# Reading a minibinder's interface with a DUF2913 family protein

The target is a DUF2913 family protein from Enterobacterales, and the sequence used here may be one domain of it. The site is a patch of helices and adjoining loops, which an 80-residue minibinder meets with its helices 2 and 4. All structures and outcomes below are computed by a prediction model rather than measured, and real binding may differ.

Target sequence: MSQTITRKTGHFAWCALVALHLARREGLVQSDMQKNLFLIRWLATAKKQRRFDRDVTPDIDWLLQQGRTLGSRAKLPQKLDYLYRSCTGALHEQSDLFRLTYALESAKEAGFAYQLLSDKSWHRRHAVSPDTLSNTICLSKNALEQAFDTDGHQTAHLPVKIGGDIAALAELLTQCGWQLITTDNPPLYLLLTLINPSISAG

Starting binder: MLSAEEKVYKIADKLPKISDGDPPDAQIEVAFEINDLINKIRKSYSNEELIKILEYLKRRAKSRYLKEFIQELIEIYESS

On the target, one helix presents Met33, Gln34, Leu37, Ile40 and Arg41. Just before it lies the stretch from Glu26 to Ser31, mostly loop, while the segment from Gly67 to Ser72 forms another side of the site. Each candidate makes one replacement in the working design, meaning the best design so far, and is compared with it.

## Helix 4 and the margins of the interface

The first candidate changes the binder's Ser79 to Lys, and its predicted binding is equivalent to that of the starting design. Position 79 lies at the end of helix 4, where neither serine nor lysine keeps a steady contact with the target. The added length and positive charge apparently find no lasting partner, and the starting design remains the working design.

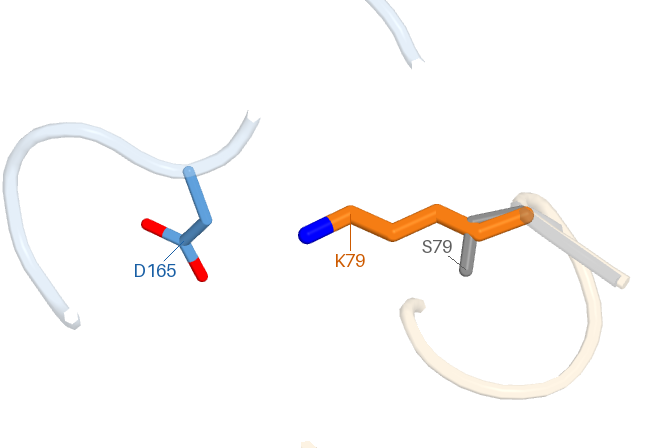
Ser79 to Lys near the target's Asp165, with the old side chain in gray, the new one in orange and target residues in blue. Throughout, dashed lines are the polar contacts of just the one model drawn; the text goes by what most predictions agree on, which may be fewer bonds.

With Glu72 to Thr, in helix 4, predicted binding weakens sharply. The binder's Glu72 hydrogen bonds to the target's Ser31 and to the backbone of Met33, and lies against both residues. With threonine, the model cannot place the binder reliably. A carboxylate is well suited to accepting hydrogen bonds near the start of a helix, as here, and a short, neutral threonine probably cannot do the same job.

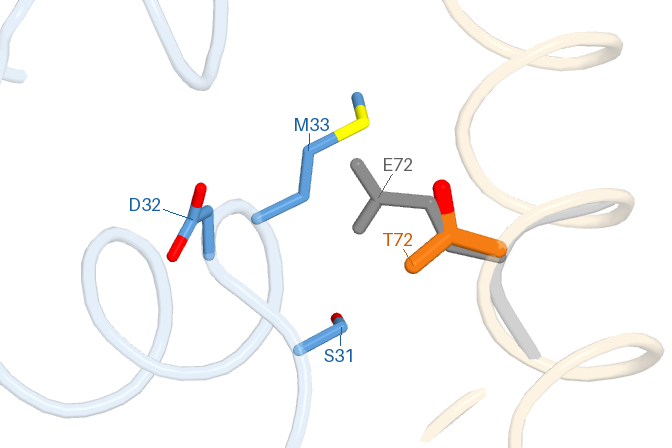
Glu72 to Thr, laid onto the earlier design's pose, with the target's Ser31, Asp32 and Met33.

With Lys40 to Gly installed in helix 2, the candidate is expected to be a superior binder. Neither residue has a steady target contact, and the change noted elsewhere is a loss: the binder's Arg42 gives up its hydrogen bond to the backbone of the target's Gly27. The contacts therefore do not explain the gain. Gly40 is carried forward in the working design.

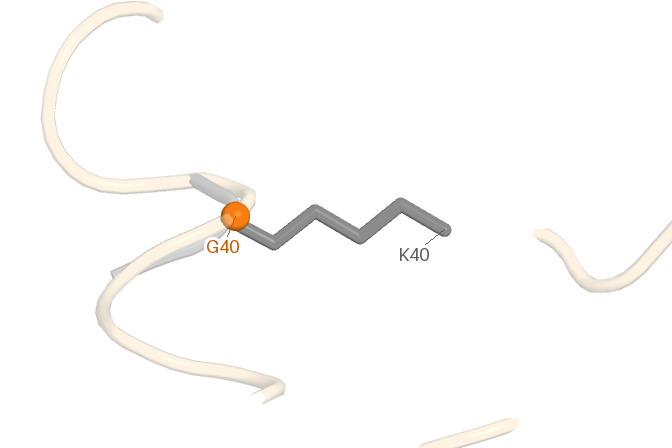
Lys40 to Gly, with no target residue close enough to be drawn.

Against the target, the Glu68 to Asp candidate is predicted to perform far worse than the working design. Both side chains rest on the target's Met33 from helix 4 and both are negative, but aspartate is one methylene shorter. Elsewhere, the binder's Pro24 moves from the target's Arg68 to Thr69, and its Asn39 stops packing against the target's Leu28. These distant changes suggest that the whole binder settles differently, so keeping the charge is no guarantee of keeping the fit.

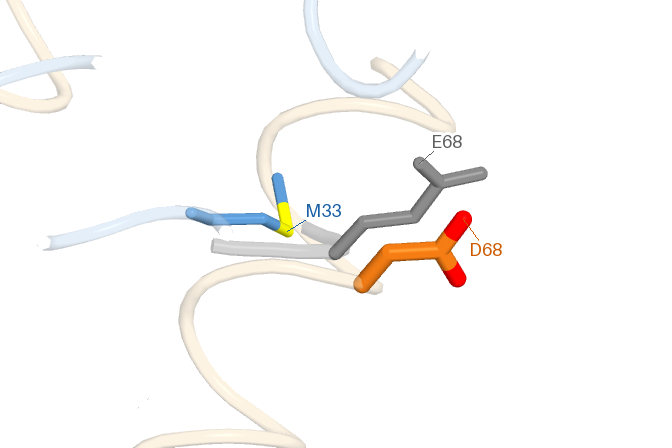
Glu68 to Asp beside the target's Met33.

After Glu72 to Lys, the modelled interface is much less stable. No dependable pose emerges to take the place of the one in which glutamate bonds to the target's Ser31 and the Met33 backbone. Lysine has ample reach, but it is positive and donates hydrogen bonds where glutamate accepts them. Taken with threonine, it suggests that position 72 needs both length and the accepting group. Glu72 stays.

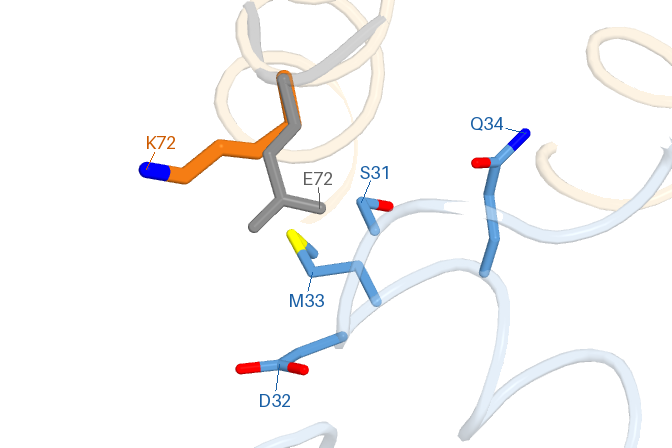
Glu72 to Lys with the target's Ser31, Asp32, Met33 and Gln34.

## Helix 2 along the target's helix and loop

Changing the binder's Phe32 to Val gives a candidate predicted to be far worse than the working design. The phenylalanine ring covers the target's Leu37, Ile40 and Arg41, where two branched hydrocarbon side chains and the stem of an arginine offer a largely nonpolar surface. The valine candidate has no trustworthy placement. Valine is also hydrophobic, but is likely too small to span this patch.

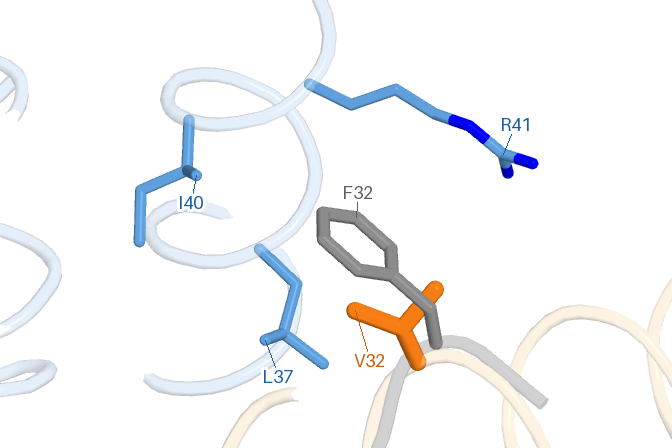
Phe32 to Val facing the target's Leu37, Ile40 and Arg41.

With Arg42 to Glu, computed binding weakens greatly. The binder's Arg42 hydrogen bonds to the backbone of the target's Glu26 and packs against Gly27, whereas the glutamate candidate leaves the model unsure how the proteins meet. Arginine is a good donor to backbone carbonyl oxygens. Glutamate cannot take that role, and it may also be repelled by the target's acidic Glu26.

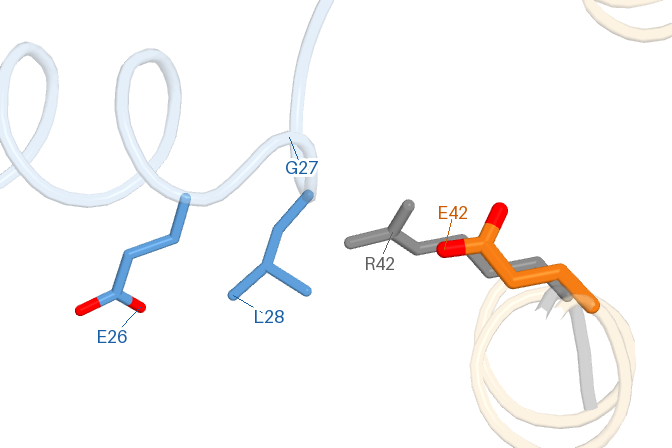
Arg42 to Glu beside the target's Glu26, Gly27 and Leu28.

With Phe32 to Trp installed, the binder is expected to be markedly inferior. Tryptophan keeps the ring's contacts with the target's Leu37, Ile40 and Arg41, and even adds a hydrogen bond to the Leu37 backbone. The contacts alone do not account for the drop. Since a smaller and a larger hydrophobic residue both fare badly, a reasonable inference is that this patch suits the particular size and shape of phenylalanine, which is retained.

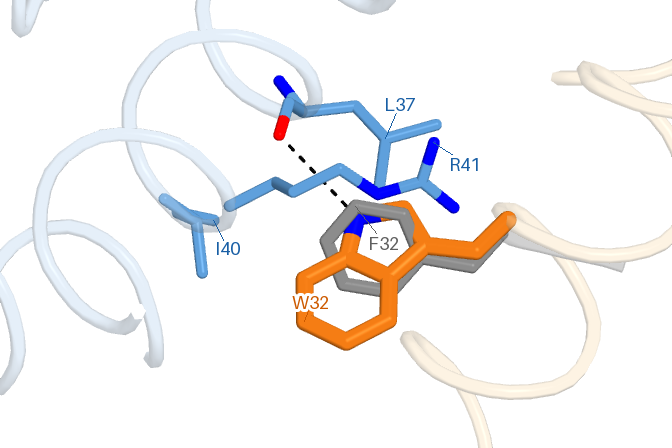
Phe32 to Trp facing the target's Leu37, Ile40 and Arg41.

The Ala31 to Pro candidate is predicted to do far worse against the target than the working design. The binder's Ala31 sets its methyl group against the target's Leu37; with proline, no reliable complex is found. Proline lacks the backbone hydrogen needed for helical hydrogen bonding, so it probably distorts helix 2 right beside Phe32.

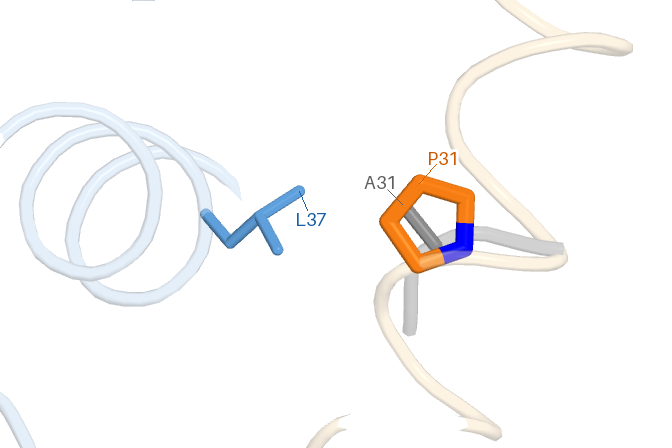
Ala31 to Pro next to the target's Leu37.

The interface after Arg42 to Lys is predicted to be less stable, though the loss is smaller than with glutamate. Lysine hydrogen bonds to the backbone of the target's Gly27, in place of arginine's bond to the Glu26 backbone and its packing on Gly27. A positive donor thus seems to preserve part of the role, while arginine's broad, flat guanidinium group may fit this backbone better. The working design keeps Arg42.

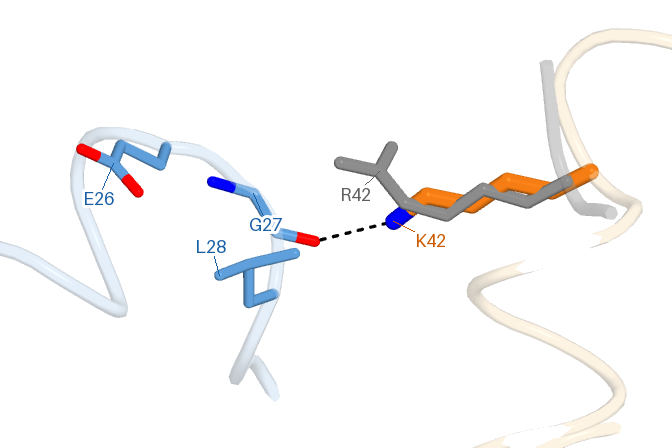
Arg42 to Lys beside the target's Glu26, Gly27 and Leu28.

## Around the target's Gln30 and its Gly67 to Ser72 segment

The next candidate changes Ile76 to Ser, in helix 4, and its predicted binding is worse than the working design's. Both residues touch the target's Gln30. Serine offers much less nonpolar surface to lay against the glutamine and is less favorable in a helix, and either could explain the loss. A contact can persist while its quality falls.

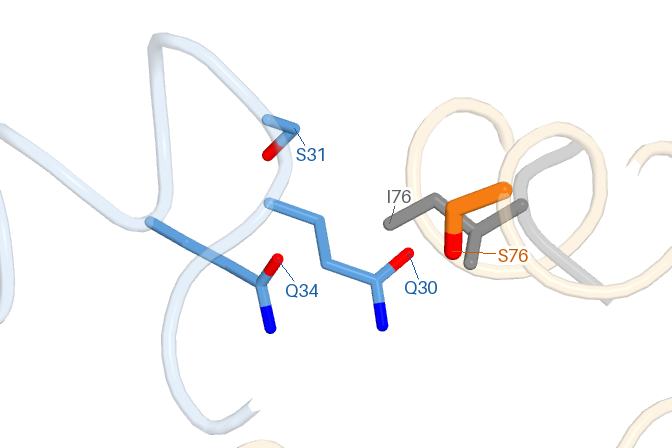
Ile76 to Ser with the target's Gln30, Ser31 and Gln34.

With Pro24 to Ile, predicted binding improves. Near the start of helix 2, the proline lies against the target's Arg68 and Leu70, whereas isoleucine meets Thr69 and Gly71. The binder's Asp25 also loses a salt bridge to the target's Arg68. Glycine has no side chain and leaves its backbone open to approach, so the branched isoleucine may fit this surface closely enough to outweigh the lost ion pair. Ile24 joins Gly40 in the working design.

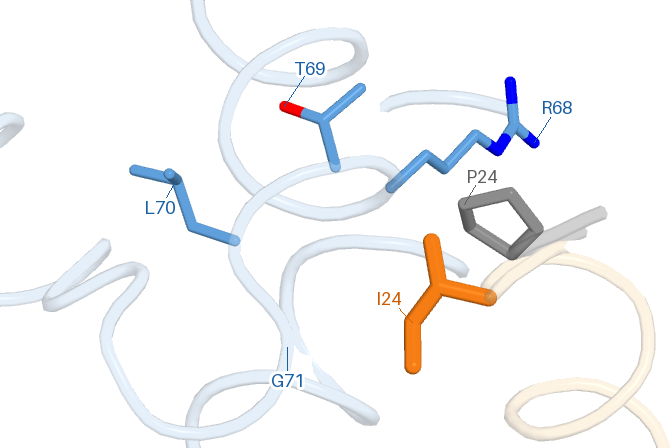
Pro24 to Ile with the target's Arg68, Thr69, Leu70 and Gly71.

With Tyr65 to Trp installed, the candidate is expected to be a much poorer binder. From helix 4, the tyrosine bridges two parts of the site, touching the target's Met33 as well as Gly71 and Ser72. The model finds no convincing pose for tryptophan. Its fused rings may be too wide for the space between these parts, although the loss of the tyrosine hydroxyl could also matter.

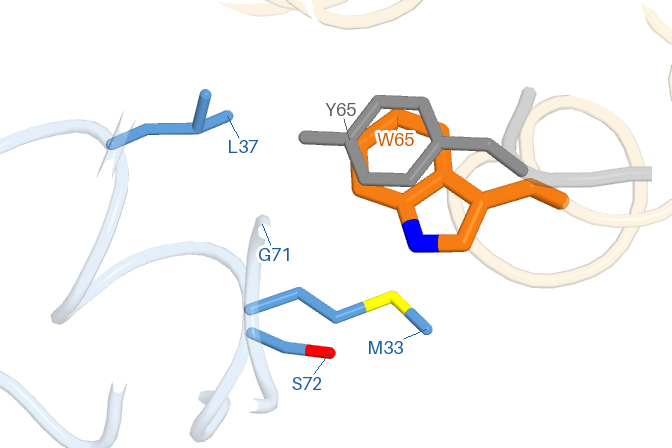
Tyr65 to Trp among the target's Met33, Leu37, Gly71 and Ser72.

Against the target, the Ile28 to Val candidate is computed to fall far short of the working design. The binder's Ile28, in helix 2, leans on the target's Arg68, while valine only grazes Leu37 and Ile40. The two side chains differ by a single carbon, but that extra reach appears to be needed for firm packing. Ile28 is kept.

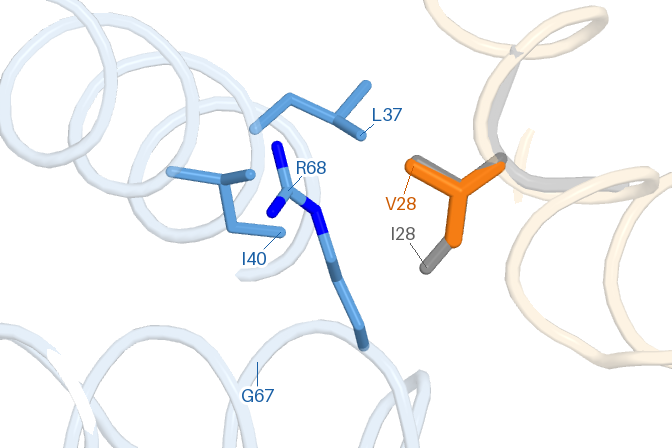
Ile28 to Val among the target's Leu37, Ile40, Gly67 and Arg68.

After Glu29 to Asp, the modelled interface is more stable. Neither acid holds a steady contact with the target from this position in helix 2, but farther along the helix the binder's Asn35 gains packing against the target's Leu37. A small adjustment in how the helix sits could be responsible, though the contacts show no direct cause. Asp29 is carried forward with Ile24 and Gly40.

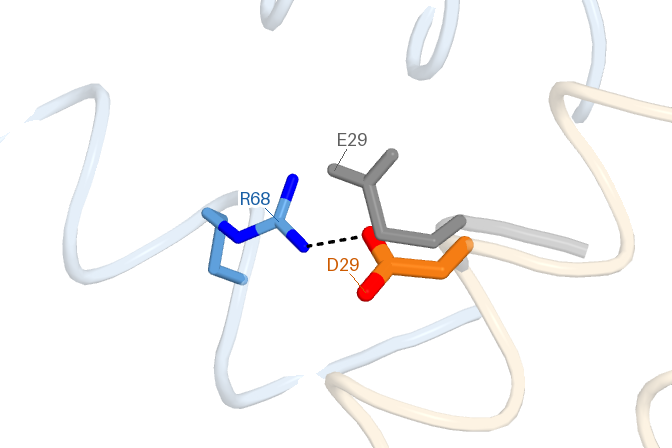
Glu29 to Asp near the target's Arg68.

## The target's helix from Met33 to Arg41

Changing the binder's Glu72 to Tyr gives far worse predicted binding than the working design. Glutamate is still bonded to the target's Ser31 and the Met33 backbone, and the tyrosine candidate cannot be positioned with any certainty. Tyrosine can form hydrogen bonds, but its neutral hydroxyl sits on a bulky, rigid ring. What threonine, lysine and tyrosine all lack is a carboxylate on a flexible arm, which is probably what this spot rewards.

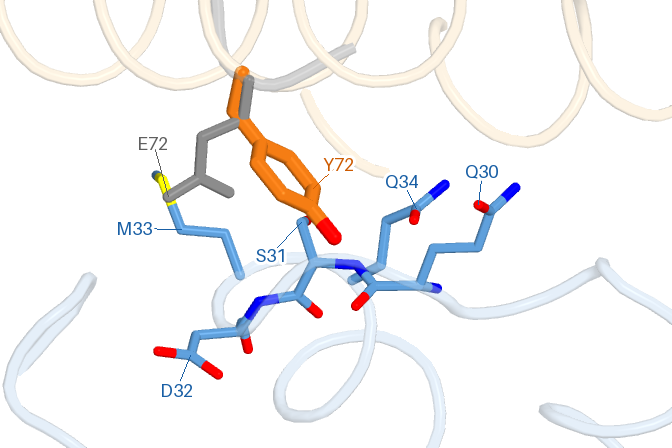
Glu72 to Tyr, laid onto the earlier design's pose, with the target's Gln30, Ser31, Asp32, Met33 and Gln34.

With Asp36 to Phe, binding is predicted to weaken severely. The binder's Asp36, in helix 2, forms a salt bridge with the target's Arg41, and with phenylalanine the pose becomes uncertain. An aromatic ring can stack on arginine, but the binder's Phe32 already lies against this one. The replacement removes the opposite charge and may crowd the neighboring ring as well.

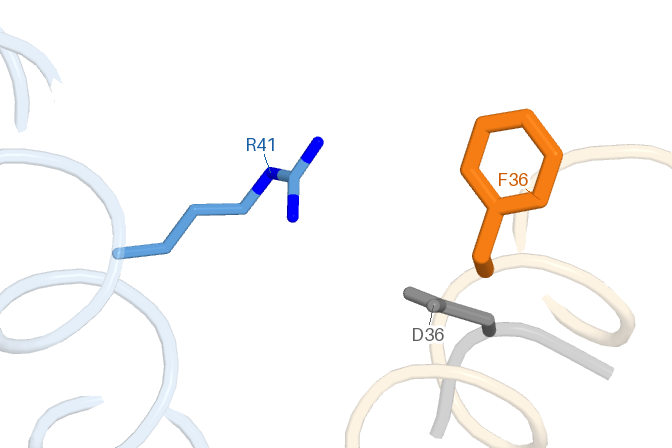
Asp36 to Phe beside the target's Arg41.

With Phe69 to Gln installed, the binder is expected to be far inferior to the working design. Phe69 projects from helix 4 onto the target's Met33, Gln34 and Leu37, and the glutamine candidate yields no credible arrangement of the pair. A flexible polar amide is likely a poor substitute for a flat hydrophobic ring against methionine and leucine. Phe69 stays.

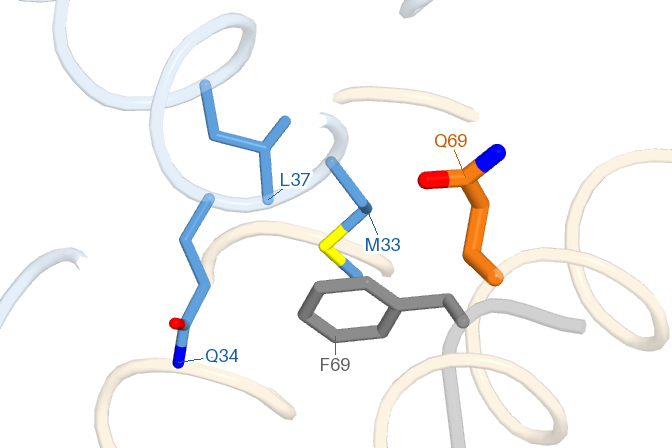
Phe69 to Gln facing the target's Met33, Gln34 and Leu37.

## The interface as a whole

The best design overall carries Pro24 to Ile, Glu29 to Asp and Lys40 to Gly. It is predicted to bind far better than the starting design, and its interface is modelled with confidence.

Final binder: MLSAEEKVYKIADKLPKISDGDPIDAQIDVAFEINDLINGIRKSYSNEELIKILEYLKRRAKSRYLKEFIQELIEIYESS

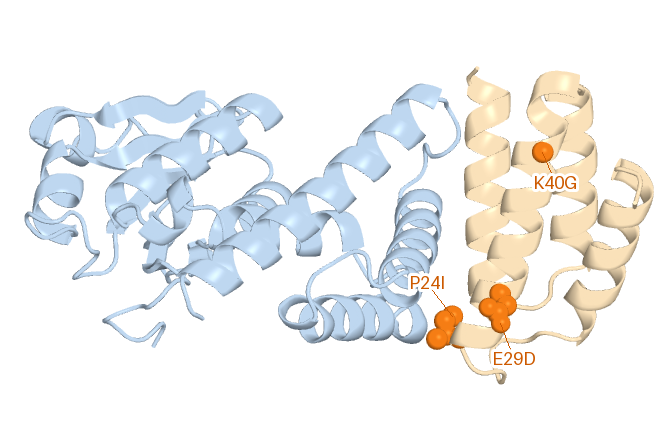
The final complex, with the target in pale blue, the binder in pale orange and the side chains that differ from the start as orange spheres.

The predictions favor a closely fitted nonpolar center. The binder's Phe32 covers the target's Leu37, Ile40 and Arg41, its Phe69 covers Met33, Gln34 and Leu37, and its Tyr65 meets Met33 and Gly71. Ala31 supplies a small, helix-friendly contact with the target's Leu37. Around this center, isoleucine is favored at binder positions 24, 28 and 76, facing the target's Thr69 and Gly71, its Arg68, and its Gln30 respectively.

They also favor specific polar partners: the binder's Glu72 for the target's Ser31 and Met33 backbone, Asp36 for the target's Arg41, and Arg42 for the Glu26 backbone. At binder position 68, the longer glutamate is preferred to aspartate beside the target's Met33. The binder's Asn35 and Asn39 hydrogen bond to the target's Gln34 and Leu28 backbone, but no replacement tests them.

The changes to avoid, by these predictions, are tryptophan at binder positions 32 or 65, smaller residues at 28, 32 or 76, a polar amide at 69, proline at 31, and loss or reversal of charge at 36, 42 or 72. The predicted gains come from repacking at the edge, with Ile24, and from Asp29 and Gly40, which make no steady contact with the target at all.